The starting design was a nanobody of 121 residues, modelled against the ribonuclease P protein component from Flavobacteriales.

Target sequence: MADLRFPREERLKSRTSIGLLFSRNSRSVAESGLRLVWLPAPEPLVRGVQVLVAAPKKRFKHAVVRNRVKRLLREAWRMERGTLPDEWLAAQNPKLIGLIYTGEAEPTLSGLRATLRILLDRSTW

Starting nanobody: EVQLVESGGGLVQPGGSLRLSCAASGRISSDYIFGWFRQAPGKGRELVASIAVYNGGTYYPDSVEGRFTISRDNAKRMVYLQMNSLRAEDTAVYYCAARRVDPDGDMDEYWGQGTQVTVSS

Co-folded model of the target and the binder:
């Protein structure tokens, strides 16, 4: 079934919630062109998290390239989220999360996964 | 593309006031959020005020709440930071920023060059 995928309930789409994540003093760690930002969500979330993946137009001017980067970010998240402690996905401790790639070259999936693991291990949730 | 140019920084005594200005040029859509950030020597960049274009909503951290006010003049394409009751710890380079992230993850982020504010007797 779709349970191992990036389910719709974990996708951050609300303009209000995106605004909070990027208009407040969100926590942030970065490594090798990947930035992980997060903020406590103001309301309960069905799956405990909502995640936005992003690629800046300033770095990647062509939409097809940005879409490829975003697809790789979603796949890296899907593959690494299974190693998160259960309390990170719990509805009582909800998080808004942003994964932003700002590296100069297009990333590889394996590179993003390795870097994301470092960032997740470094984060103090 | 958006360009941001700050002005209005300077030297001021404790308790004094300054108004910073940020001239914004280029295409500004309703999903932009403008912010003022500051960076003291040896410190990271810190958000001190933000304003959302679509609804005018503002945010201030506790350290400046009640002393700083962000505002926007759409006709003049200006964003302002009114800073009152200034303290020595407000000394920093102040940056204007504009950020936009759409739900599909396309992101724009622009920064000005910064303007120095020094609060000293």
């Amino acid at each position: 079934m779709a349970d191992l995928r990036f389910p719709r309930e974990e996708r951050l789409k609300s303009r209000t919630s995106i605004g909070l994540l990027f208009s407040r003093n969100s926590r942030s760690v970065a490594e090798s062109g990947l930035r992980l930002v997060w903020l406590p969500a103001p309301e309960p979330l069905v799956r405990g998290v909502q995640v936005l993946v992003a690629a800046p137009k300033k770095r990647f001017k062509h939409a097809v390239v940005r879409n490829r980067v975003k697809r790789l970010l979603r796949e890296a998240w899907r593959m690494e989220r299974g190693t998160l402690p259960d309390e990170w996905l719990a509805a009582q401790n909800p998080k808004l999360i942003g994964l932003i790639y700002t590296g100069e070259a297009e990333p590889t999936l394996s590179g993003l996964r390795a870097t994301l693991r470092i960032l997740l291990d470094r984060s103090t949730w | 593309e958006v360009q941001l140019v700050e002005s209005g920084g300077g030297l001021v005594q404790p308790g004094g006031s300054l108004r910073l200005s940020c001239a914004a040029s280029g295409r500004i859509s309703s999903d932009y959020i403008f912010g003022w950030f500051r960076q003291a020597p040896g410190k990271g960049r810190e958000l001190v005020a933000s304003i959302a274009v679509y609804n005018g909503g503002t945010y201030y951290p506790d350290s400046v709440e009640g002393r700083f006010t962000i505002s926007r003049d759409n006709a003049k394409r200006m964003v302002y930071l009114q800073m009152n009751s200034l303290r020595a710890e407000d000394t920093a380079v102040y940056y204007c920023a504009a950020r936009r992230v759409d739900p599909d993850g396309d992101m724009d982020e622009y920064w000005g060059q910064g303007t120095q504010v020094t609060v000293s007797s």

Residues are numbered sequentially along each chain, without an antibody numbering scheme. All structures and outcomes here are computed predictions, untested by experiment.

The nanobody's I33, L47, S50, Y54 and Y59 lay along the target's R15 to N25 stretch. In CDR3, R99, V101 and P103 met the target's K13, I18, F22 and L52, while G105 and M107 made backbone hydrogen bonds to its A55 and K57. The binder's D104 and D106 formed salt bridges with the target's K13, R66 and K70. Below, every mutation is in the binder, and the residues it touches are the target's.

## Round 1: Y54R+D106I

Y54 rested against R15, while D106 touched K57 and formed salt bridges with R66 and K70. Modelling Y54R+D106I gave greatly impaired binding, with no reliable placement on the target. Isoleucine cannot pair with basic residues, a plausible cause, although the two mutations were not separated here.

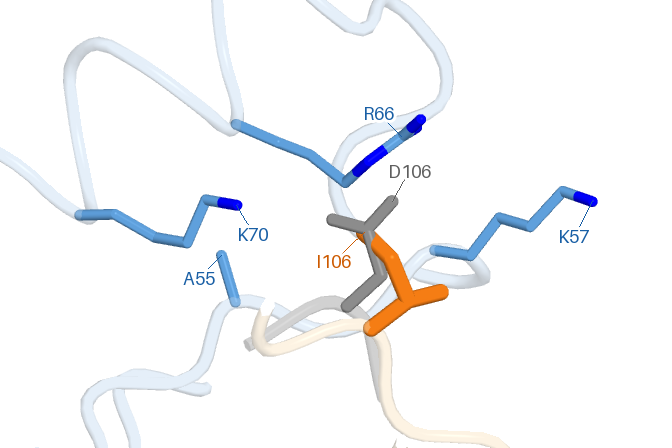
D106I beside the target's A55, K57, R66 and K70, with the old side chain gray, the new one orange and target residues blue. Each close-up shows one of several predicted models, with close polar atoms joined by dashes; the description keeps to bonds found in a majority of the models.

## Round 2: D104T+G105N

D104 paired with K13 and made a backbone hydrogen bond to K70, while G105 bonded to A55 backbone to backbone. Predicted binding was greatly diminished by D104T+G105N. Both bonds survived and N105 added one to the V53 backbone, but the salt bridge vanished and the binder's P103 left K13 and I18. Lost charge or crowding at the glycine could be responsible.

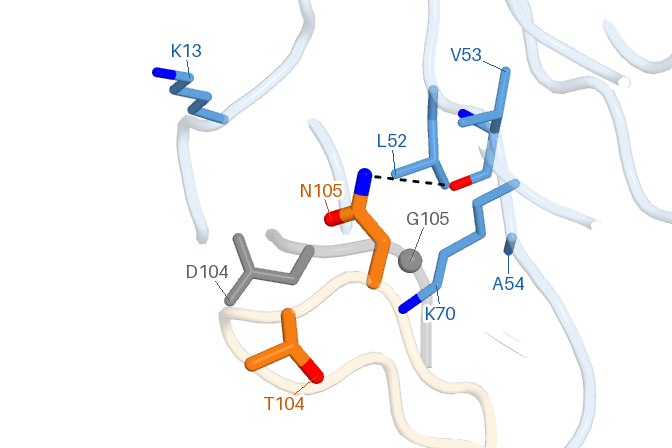
G105N and D104T with the target's K13, L52, V53, A54 and K70.

## Round 3: D106P

D106P alone replaced the aspartate that bridged R66 and K70. Expected binding afterwards was much weaker, and the model could not settle on a pose. Proline removes the charge and constrains the backbone, and either could upset this loop.

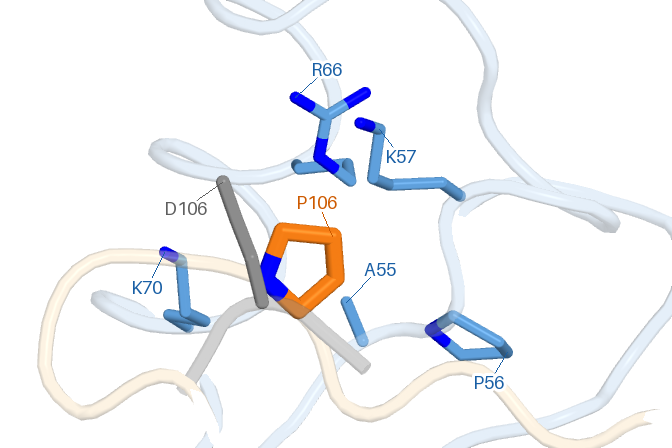
D106P laid onto the earlier pose, near the target's A55, P56, K57, R66 and K70.

## Round 4: Y54R+Y59W

In the starting design, Y54 touched R15 and Y59 lay against R24. The model indicated improved binding for Y54R+Y59W, which became the best design so far.

W59 covered both R24 and N25, while R54 had no consistent partner. The binder's L47 also reached S23, and its P103 reached R15. Neither mutation can be credited alone, but R54 was tolerated here, which points to D106I as the problem in round 1.

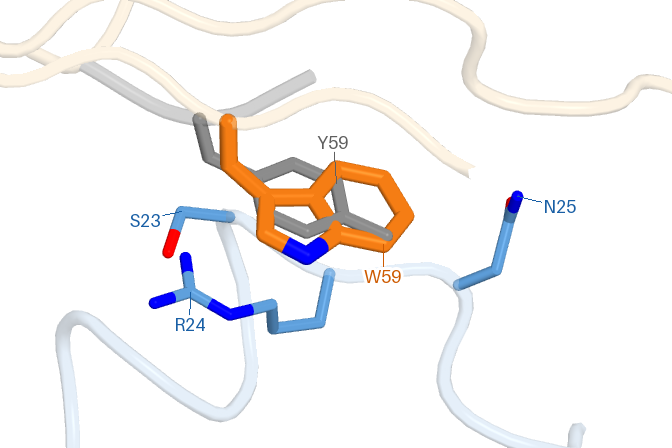
Y59W beside the target's S23, R24 and N25.

## Round 5: R99L

R99 lay against F22 and donated a hydrogen bond to its backbone. Computed binding was sharply reduced by R99L, with no dependable pose. Leucine might seem a natural partner for phenylalanine, but it has less reach and no side-chain donor, which may be what this position needs.

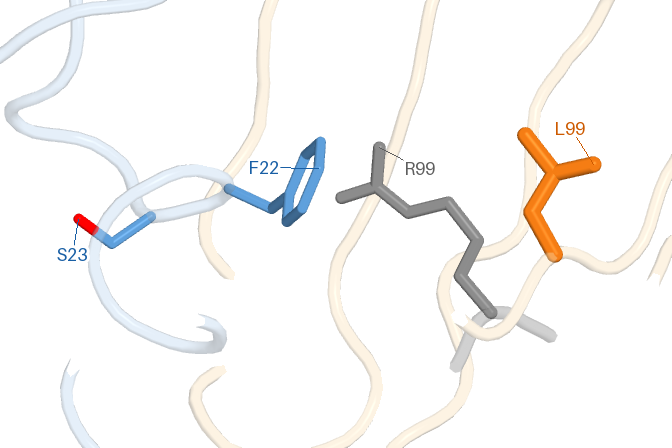
R99L with the target's F22 and S23.

## Round 6: G105L

G105L placed a side chain where the loop's backbone bonded to A55. Predicted binding after the mutation was much weaker, and no convincing complex emerged. Together with round 2, this suggests that the close approach to the target's strand leaves little room for anything beyond glycine.

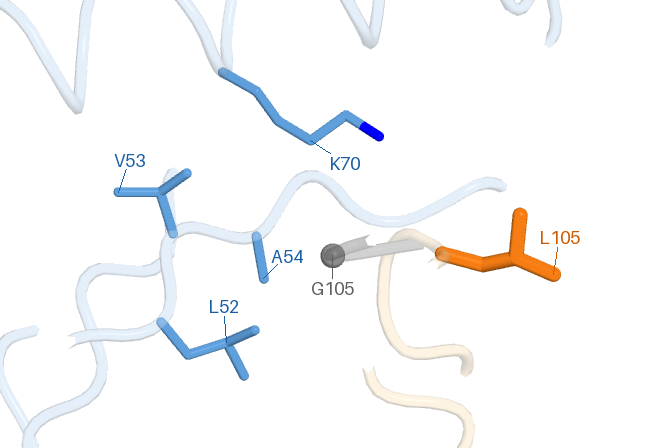
G105L laid onto the earlier pose, near the target's L52, V53, A54 and K70.

## Round 7: I33D

I33, in CDR1, sat against G19 and S23. Modelling I33D gave impaired binding. The aspartate only grazed G19, the binder's D31 lost a salt bridge with R15, and V101 left L52. Although the target is rich in basic residues, this patch is uncharged and probably prefers a hydrophobic cover.

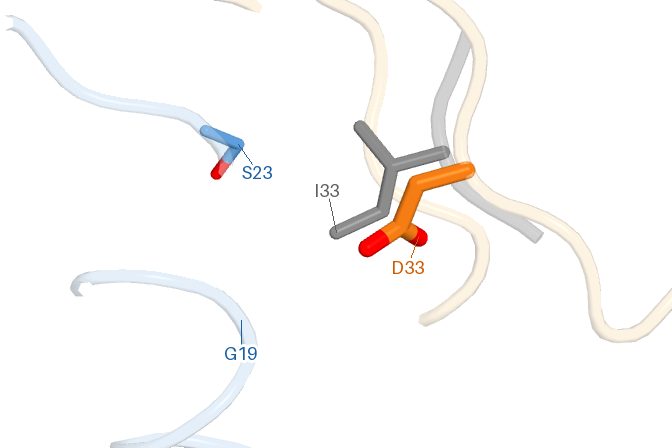
I33D beside the target's G19 and S23.

## Round 8: V101T+D108S

V101 nestled among I18, F22 and L52, whereas D108 only brushed K57. Expected binding was greatly diminished by V101T+D108S, and the pose became uncertain. Threonine has valine's shape but brings a hydroxyl into an oily patch, while serine removes a charge near a lysine. Either could have contributed.

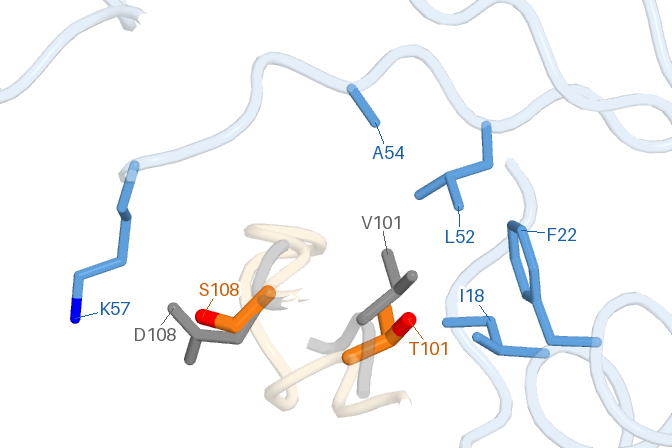
V101T and D108S laid onto the earlier pose, with the target's I18, F22, L52, A54 and K57.

## Round 9: D108Q

D108Q changed only the aspartate that skimmed K57. Computed binding afterwards was much weaker. Q108 did settle against K57, but the binder's L47 left S23 and V101 left L52. These shifts hardly explain so large an effect; losing a negative charge near a basic surface may have mattered.

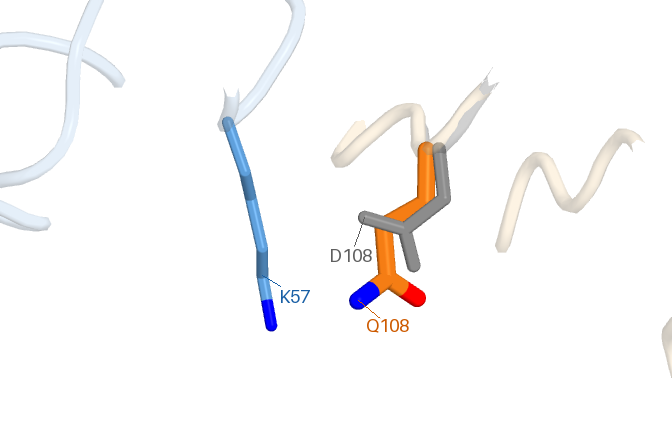
D108Q beside the target's K57.

## Round 10: A52F

The binder's A52, in CDR2, had no lasting contact with the target. The model indicated improved binding for A52F, and it joined Y54R+Y59W in the best design so far.

F52 lay on G19. A glycine leaves an exposed patch on a helix, and the flat ring probably filled space that alanine could not reach. The binder's I33 gained F22 and R54 gained R15, although L47 lost its contacts with S23 and N25, and V101 left L52.

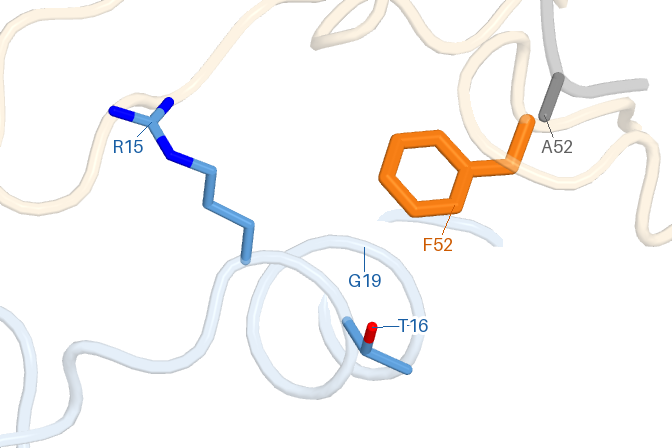
A52F with the target's R15, T16 and G19.

## Round 11: F52R

F52R exchanged the ring over G19 for a long, charged side chain. Predicted binding was diminished by it. R52 still touched G19 and added hydrogen bonds to the backbones of R15 and T16. These apparently did not compensate for losing the aromatic surface and bringing more positive charge near R15.

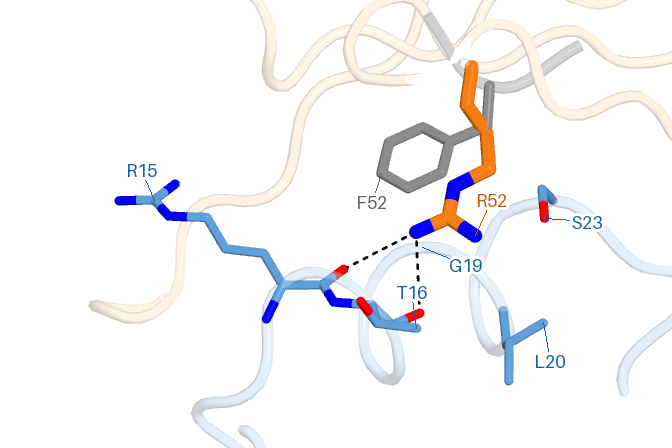
F52R with the target's R15, T16, G19, L20 and S23.

## Round 12: M107L

M107 touched P56 and I100 and made a backbone hydrogen bond with K57. Expected binding after M107L was weaker. Leucine kept P56 and the K57 bond, and added a backbone bond with A55, but no longer reached I100. Methionine's longer, unbranched chain probably fits this hydrophobic site better.

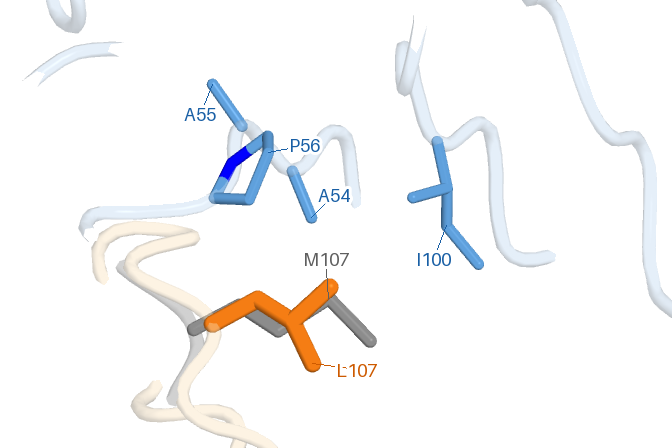
M107L with the target's A54, A55, P56 and I100.

## Round 13: R54S+V101K

R54 lay against R15 despite their like charges, and V101 touched I18 and F22. Modelling R54S+V101K gave severely impaired binding and no trustworthy pose. A charged lysine in the hydrophobic patch is the likelier cause, though the serine was not examined alone.

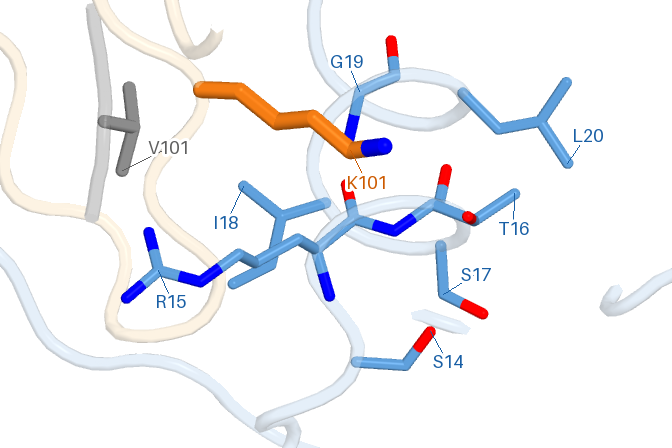
V101K laid onto the earlier pose, near the target's S14 through L20.

## Round 14: R99W+V101I

In the best design so far, R99 rested on F22, and V101 on both I18 and F22. Computed binding was reduced by R99W+V101I.

W99 stayed on F22, while I101 left I18 and touched F22, L52, A54 and I100. The binder's S50 and W59 found new contacts, but I33 lost G19 and S23, and L47 lost R24. The added bulk may have shifted the nanobody along the target.

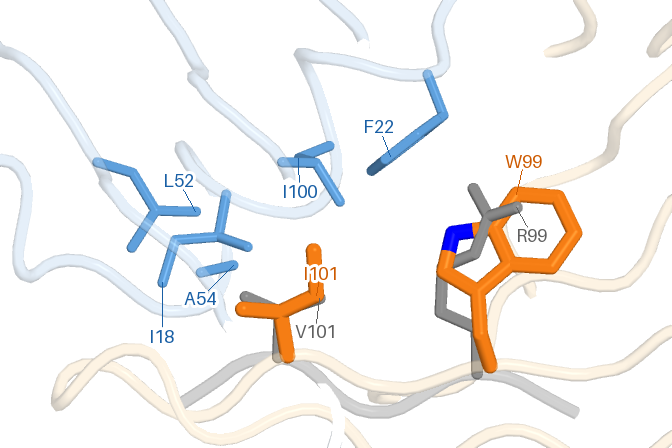
V101I and R99W with the target's I18, F22, L52, A54 and I100.

## Round 15: I33T+W59Y

I33 spanned G19, F22 and S23, and W59 covered R24 and N25. Predicted binding after I33T+W59Y was weaker. Y59 kept both partners and hydrogen-bonded to N25, but T33 retained only S23. As in round 7, a smaller, more polar residue at 33 covered less of the helix, which may account for the decline.

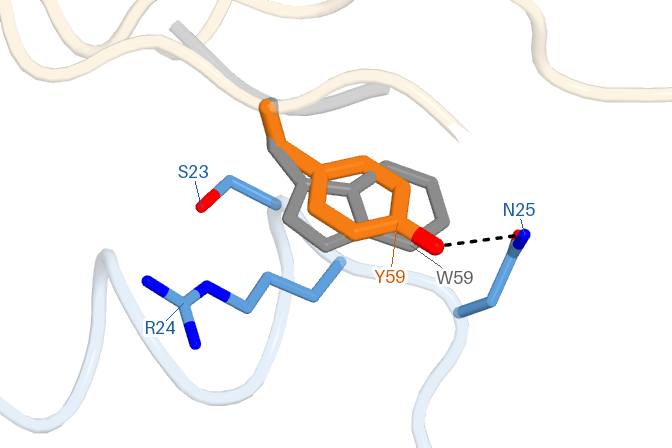
W59Y beside the target's S23, R24 and N25.

## Round 16: S50R+D106G

S50 touched S23 and hydrogen-bonded to its backbone, while D106 bridged R66 and K70. The model indicated greatly impaired binding for S50R+D106G and could not place the nanobody with confidence. Arginine may be too large for the serine's spot, but losing D106 could suffice, since every variant lacking it fared similarly.

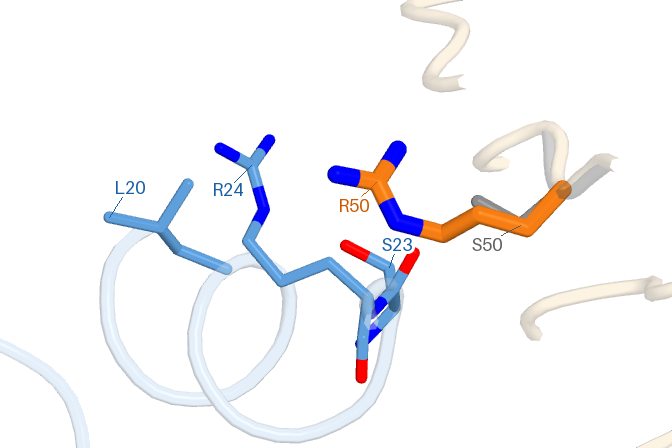
S50R laid onto the earlier pose, near the target's L20, S23 and R24.

## Round 17: W59Y

W59Y alone restored the original tyrosine where tryptophan covered R24 and N25. Expected binding was essentially unaffected, and W59 was kept. Y59 touched both residues and hydrogen-bonded to N25, so either ring appears to serve. This makes I33T the probable cause in round 15 and cautions against crediting tryptophan for round 4.

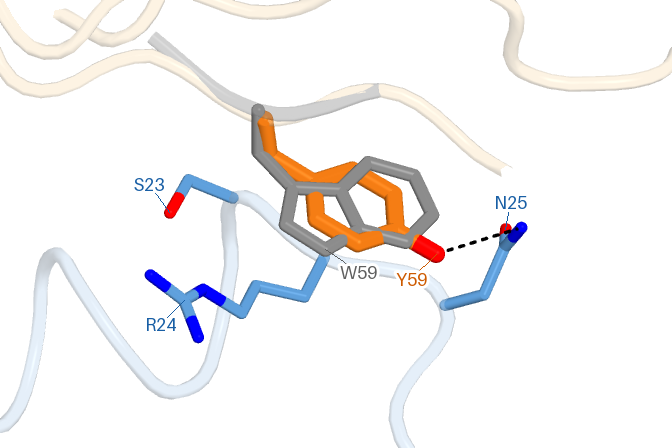
The single mutation W59Y with the target's S23, R24 and N25.

## Round 18: R99W

R99W, this time with V101 unchanged, replaced the arginine resting on F22. Computed binding afterwards was stronger, and the mutation was kept.

W99 hydrogen-bonded to the F22 backbone. Elsewhere, the binder's D31 gained packing with R15, M107 reached A54, and E109 formed a salt bridge with K58. Tryptophan can donate a hydrogen bond, unlike leucine, and lacks arginine's positive charge, which may suit this basic target. The result also implicates V101I in round 14, at least alongside W99.

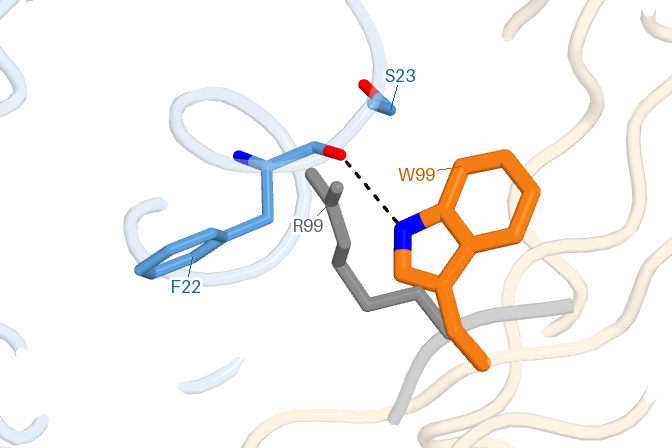
R99W beside the target's F22 and S23.

The best design overall carried A52F+Y54R+Y59W+R99W. It was predicted to bind far better than the start, with a confidently modelled interface.

Final nanobody: EVQLVESGGGLVQPGGSLRLSCAASGRISSDYIFGWFRQAPGKGRELVASIFVRNGGTWYPDSVEGRFTISRDNAKRMVYLQMNSLRAEDTAVYYCAAWRVDPDGDMDEYWGQGTQVTVSS

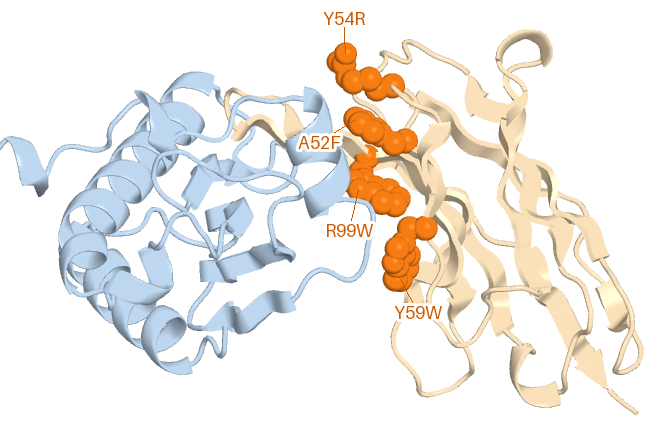
The final complex, with the target pale blue, the binder pale orange and the side chains that differ from the start as orange spheres.

The predictions favor a binder that covers the target's helix around G19 and F22 while running CDR3 alongside its A55 to K57 segment. Along the helix, they favor isoleucine at binder position 33, phenylalanine at 52, a compact valine at 101, and a large hydrogen bond donor at 99, with tryptophan the best tried. Position 59 accepts tyrosine or tryptophan against the target's R24 and N25. Serine at 50 and arginine at 54 remained in the final design, but neither was varied alone.

Further along CDR3, the predictions favor glycine at 105 for a close backbone approach, methionine at 107 to reach the target's I100, and aspartate at 106 to pair with its R66 and K70. The aspartate at 108 is also worth keeping, as is the one at 104, on less direct evidence. They disfavor removing these acids, adding bulk at 105, or putting polar or charged side chains at 33, 52 or 101, even where a new hydrogen bond is on offer.